Interviewer: How does a binder grip a site where cysteines, methionine and histidine lie beside charged side chains and exposed backbone? That is the problem posed by this heavy metal-associated domain-containing protein from Gordonibacter sp.

The target is: GVDGVSERAGGAGEQSKGVGAPGRKETAMEKTLQVEGMMCQHCVARVKKALESMEGVEEATVDLDAKTVTATLSHEVADEALRDAVVEAGYEVTGVK

The starting 83-residue minibinder is: PLSPEKVIRVAERFVRENRRELERLVDADDIKGFARFRERNLDELMRRVVRELREYDPELSGIVLYGLNMALDEFKAEVRASR

Designer: Every structure and outcome here is computed, and none is measured. Initially, binder helix 3 supplies most of the interface: E59 meets target C40, L65 meets target Y91, and Y66 lies against target H42 and R46. Binder N69 hydrogen-bonds to the target's A89 backbone, and binder D73 forms a salt bridge with target R46. Each design mutates the incumbent, the best binder so far.

Interviewer: What's the binding outcome of I to V at position 8, E to R at 39, V to I at 50 and G to D at 62?

Designer: A predicted reduction. Of these, only G62 was near the target, grazing its M39, C40 and C43. Aspartate may crowd that spot, but the mutant cannot be placed reliably. The starting design stays.

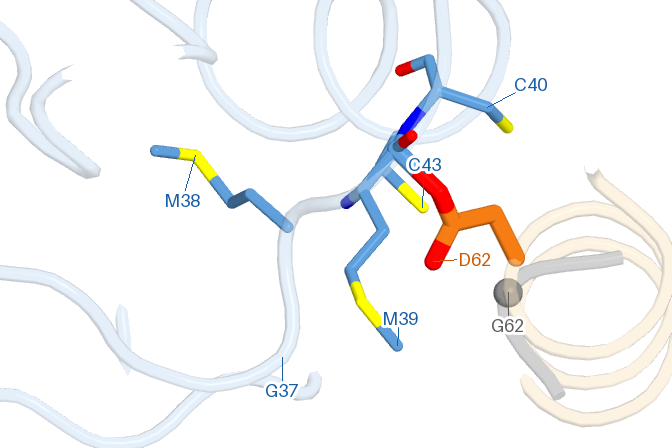
G to D at position 62 near target M39, C40 and C43, with the old side chain gray, the new orange and target residues blue. Each close-up shows one of several predicted models, with close polar atoms joined by dashes; the discussion ignores those that don't recur across predictions.

Interviewer: Would P to G at position 1, L to M at 25, L to I at 60 and G to D at 62 make binding worse or better?

Designer: Worse, in the prediction, with no dependable docking. Again only G62 touched the target. The recurring aspartate suggests that size or charge is unwelcome there, though neither design isolates it.

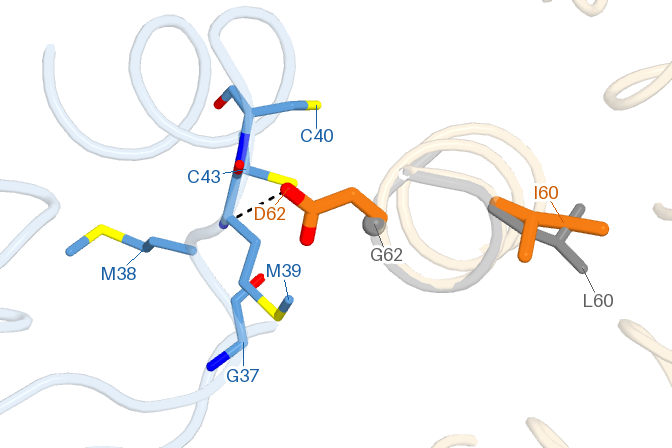
G to D at position 62 and L to I at 60, with target M39, C40 and C43.

Interviewer: Do E to W at position 59, G to M at 62, Y to S at 66 and K to Y at 76 improve recognition?

Designer: No, predicted recognition worsens and the placement is uncertain. Serine removes the ring lying against target H42 and R46, tryptophan and methionine add bulk near target C40, and a positive charge disappears near target E88. Any could contribute.

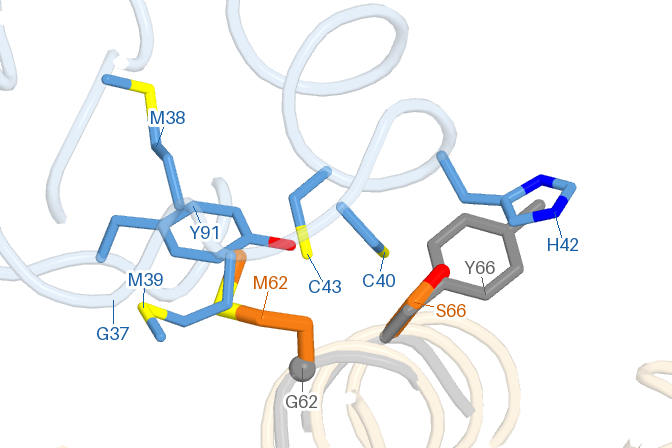
Y to S at position 66 and G to M at 62, overlaid on the incumbent's pose, with target M39, C40, H42 and C43.

Interviewer: Would P to I at position 4, E to R at 39, I to F at 63 and L to I at 72 leave it binding any differently?

Designer: Yes, more strongly as modelled, so this becomes the incumbent. Binder R39 forms a salt bridge with target E92, which glutamate could not do, and that plausibly helps. The other new side chains make no lasting contact, and position 4 leaves target H42. Binder I31 now meets target E88, and binder N69 meets target G90.

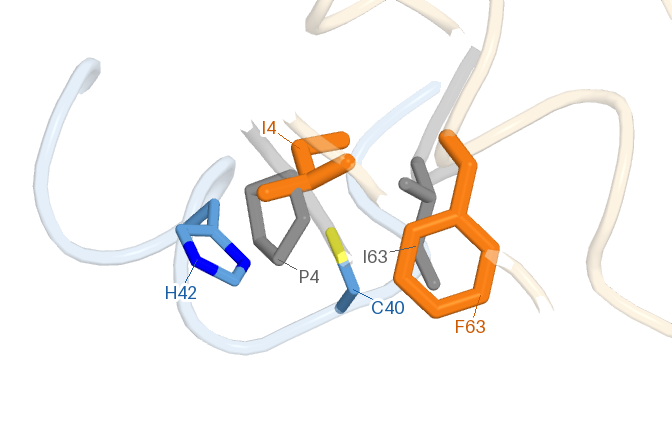
I to F at position 63 and P to I at 4, with target C40 and H42.

Interviewer: What's the outcome of K to E at position 6?

Designer: A predicted improvement, carried forward. Neither side chain holds a contact with the target. Binder E59 settles against target C40 again, but the contacts don't explain why.

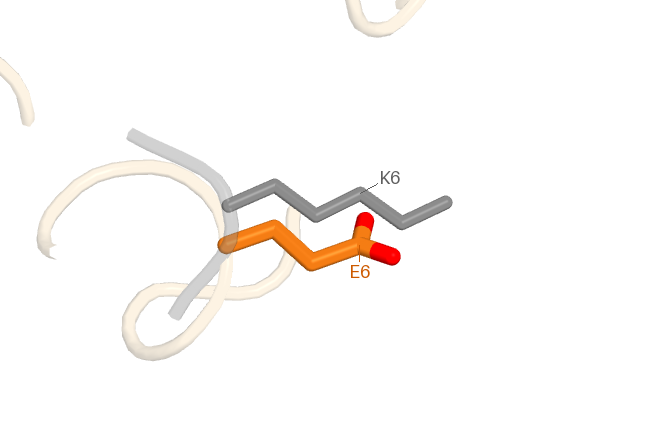
K to E at position 6, with no target residue close enough to draw.

Interviewer: Hypothetically, would G to S at position 62, F to L at 63, L to M at 65 and N to R at 69 make binding worse or better?

Designer: Far worse, as computed, with no trustworthy arrangement. Binder N69 hydrogen-bonded to target Y91 and the A89 backbone, while binder L65 rested on target G37 and Y91. Arginine may be too long for those bonds and may repel target R46.

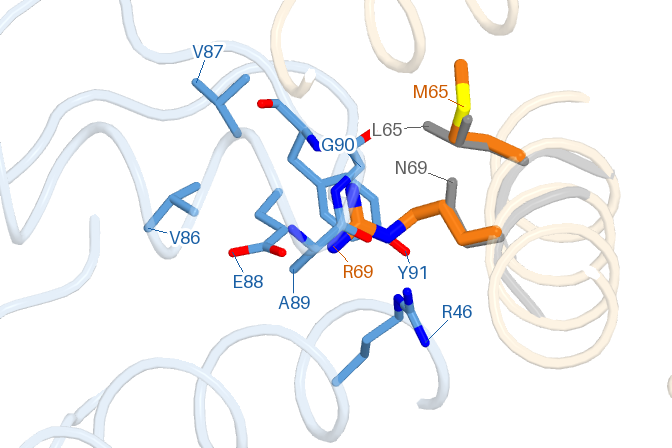
N to R at position 69 and L to M at 65, overlaid on the incumbent's pose, with target R46, A89 and Y91.

Interviewer: Do Y to D at position 66 and N to R at 69 improve recognition?

Designer: No, predicted recognition worsens sharply, leaving the docking unresolved. The binder loses both its hydrogen-bonding amide and the ring covering target H42, C43 and R46. Their effects cannot be separated.

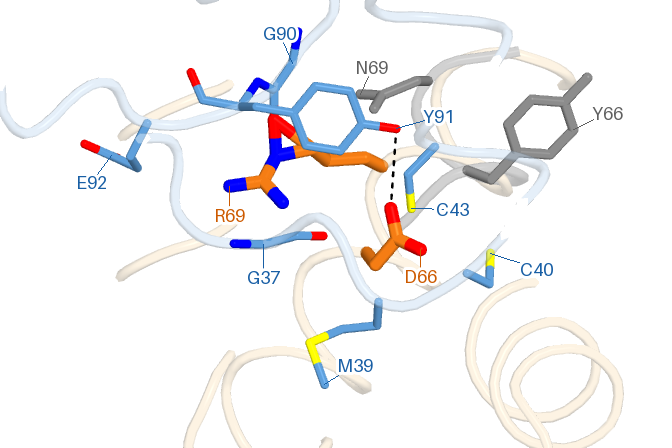
N to R at position 69 and Y to D at 66, with target C43, G90 and Y91.

Interviewer: Would S to M at position 3, K to A at 32, E to K at 55 and Y to E at 56 change binding?

Designer: Yes, it is predicted to strengthen, and all are kept. None of these positions steadily contacts the target before or after. Binder F63 now nestles against target C40, so the benefit may be indirect.

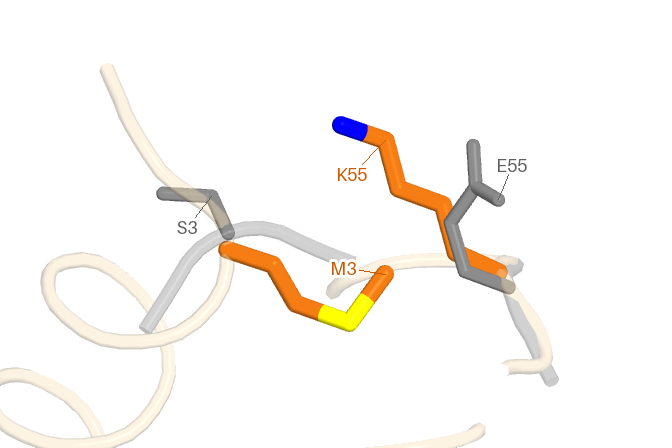
S to M at position 3 and E to K at 55, with no target residue close enough to draw.

Interviewer: What comes of E to K at position 6, I to L at 31, F to I at 63 and A to K at 77?

Designer: A reduction in predicted binding. Position 31 trades target V87 for D84 while keeping E88, position 63 still meets target C40, and 6 and 77 stay clear. Undoing the helpful mutation at 6 may account for some of the loss.

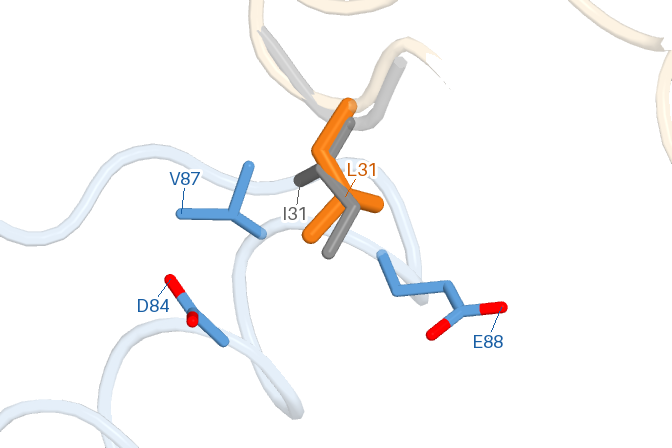
I to L at position 31, with target D84, V87 and E88.

Interviewer: Would Y to N at position 66 and M to Y at 70 make binding worse or better?

Designer: Much worse, by prediction, and no convincing complex emerges. Binder M70 only brushed target R46, whereas Y66 covered target H42, C43 and R46. A tyrosine one helical turn along apparently cannot compensate.

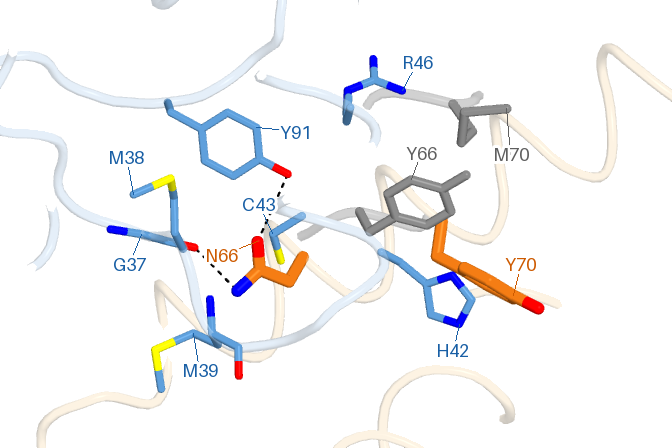
Y to N at position 66 and M to Y at 70, with target H42, C43 and R46.

Interviewer: Does K to Y at position 76 improve recognition?

Designer: No, modelled recognition worsens greatly, and the binder's placement becomes unreliable. Its K76 only skimmed target E88, yet this mutation alone causes the drop. Charge attraction may matter more than that light contact suggests, or the ring may not fit.

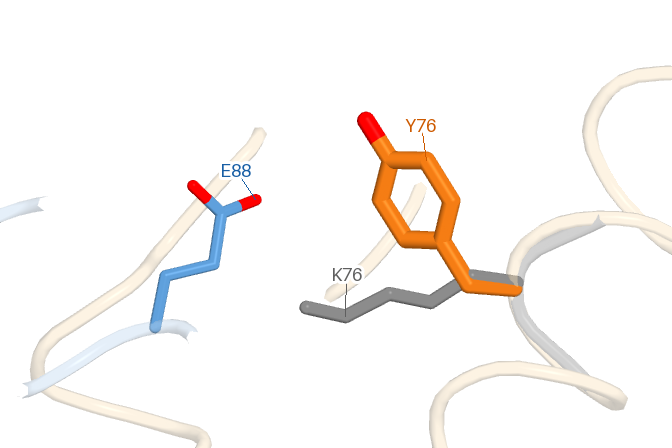
K to Y at position 76, overlaid on the incumbent's pose, with target E88.

Interviewer: Would I to P at position 4 and F to I at 63 leave it binding differently from the incumbent?

Designer: Yes, more weakly in the prediction. The incumbent's I4 now reaches target H42, as does proline, but isoleucine at 63 only grazes target C40. That looser fit may outweigh a new hydrogen bond from binder N69 to the target's G90 backbone.

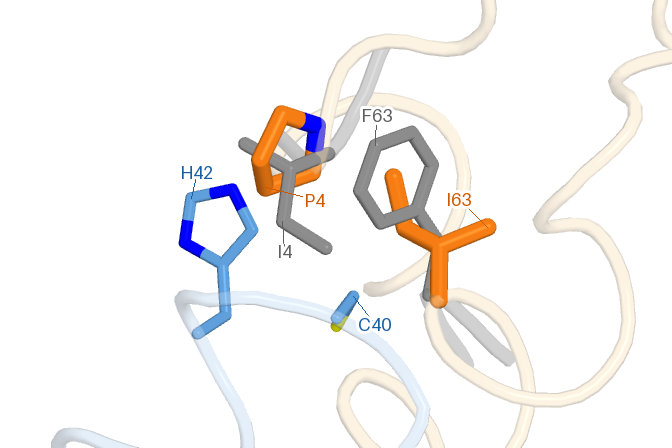
F to I at position 63 and I to P at 4, with target C40 and H42.

Interviewer: What's the outcome of I to V at position 4, R to H at 38, S to A at 61 and G to K at 62?

Designer: A large predicted reduction, without a credible docking. Binder I4 met target H42, R38 met target G90, and S61 and G62 brushed target M39. Every replacement of G62 accompanies a loss, suggesting little room there, although other mutations always come along.

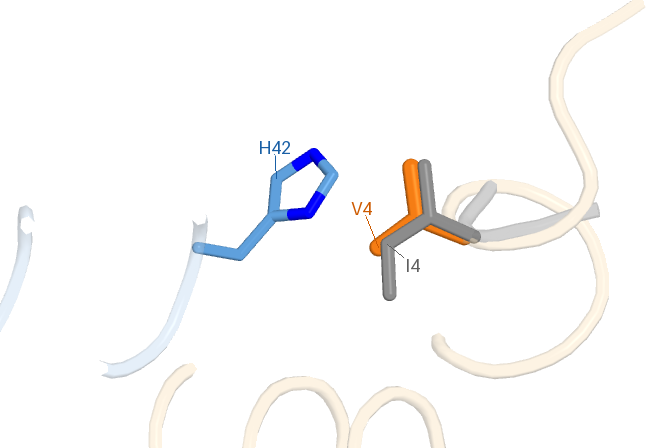
I to V at position 4, overlaid on the incumbent's pose, with target H42.

Interviewer: Would I to L at position 4, R to V at 38, F to V at 63 and N to Q at 69 make binding worse or better?

Designer: Far worse, as computed, with the geometry in doubt. Glutamine keeps the amide, but its extra length may spoil the bonds to target A89 and Y91. The short valines could also lose target G90 and C40.

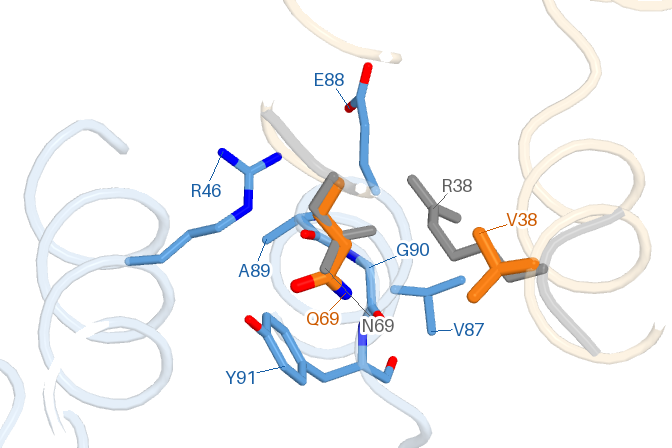
N to Q at position 69 and R to V at 38, overlaid on the incumbent's pose, with target A89, G90 and Y91.

Interviewer: Do I to M at position 31 and D to A at 43 improve recognition?

Designer: Yes, predicted recognition improves, giving a new incumbent. Flexible M31 reaches target D84 while retaining V87 and E88, and binder position 43 stays off the interface. Binder R39 lies closer against target E92, and binder D29 no longer crowds target E88, probably easing repulsion.

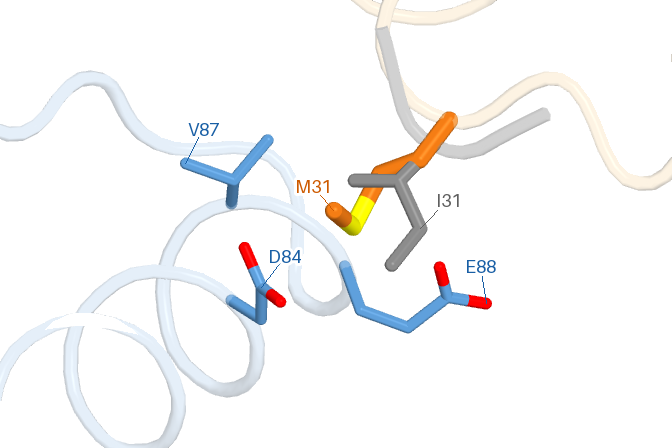
I to M at position 31, with target D84, V87 and E88.

Interviewer: Would I to S at position 4, M to I at 31, L to F at 65 and Y to Q at 66 change binding?

Designer: Yes, it is predicted to be much weaker, with no reliable fit. The ring over target H42, C43 and R46 goes again, and phenylalanine may crowd target G37 and Y91. Shortening positions 4 and 31 could cost contact with target H42 and D84.

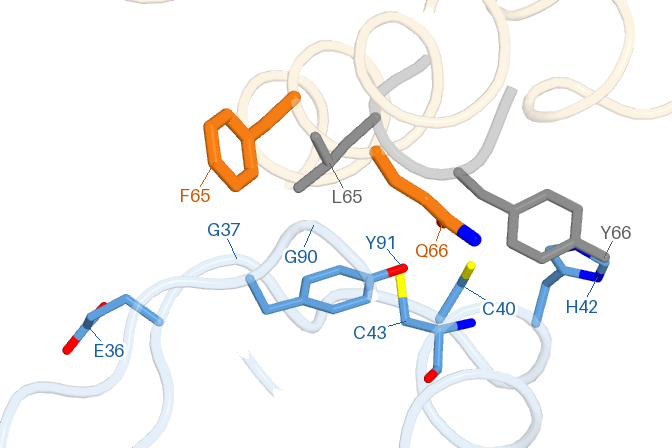
L to F at position 65 and Y to Q at 66, with target G37, H42, C43 and Y91.

Interviewer: Which design is best overall?

Designer: The one that introduces M31 and A43. It ranks far above the start, with a confidently predicted interface.

Its sequence is: PLMIEEVIRVAERFVRENRRELERLVDADDMAGFARFRRRNLAELMRRVVRELRKEDPELSGFVLYGLNMAIDEFKAEVRASR

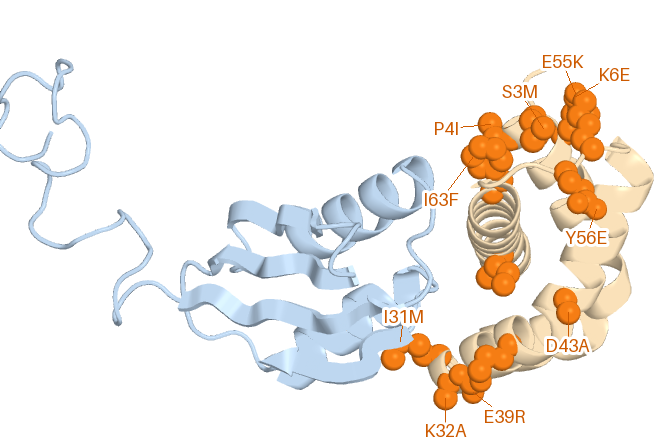
The final complex, with the target pale blue, the binder pale orange and side chains that differ from the start as orange spheres.

Interviewer: What does this target want from a binder?

Designer: The predictions favor a helix with aromatic Y66 over target H42, C43 and R46, aliphatic L65 against target G37 and Y91, and the short amide of N69 bonding to target A89 and Y91. Around it, they favor hydrophobic contacts from binder I4, M31 and F63, and complementary charges: binder D73 with target R46, binder K76 with target E88, and binder R39 with target E92. Away from the interface, glutamate beats lysine at binder position 6.

They disfavor tyrosine at binder position 76 and replacing binder G62, Y66 or N69, though the evidence for those three comes entirely from combined mutations.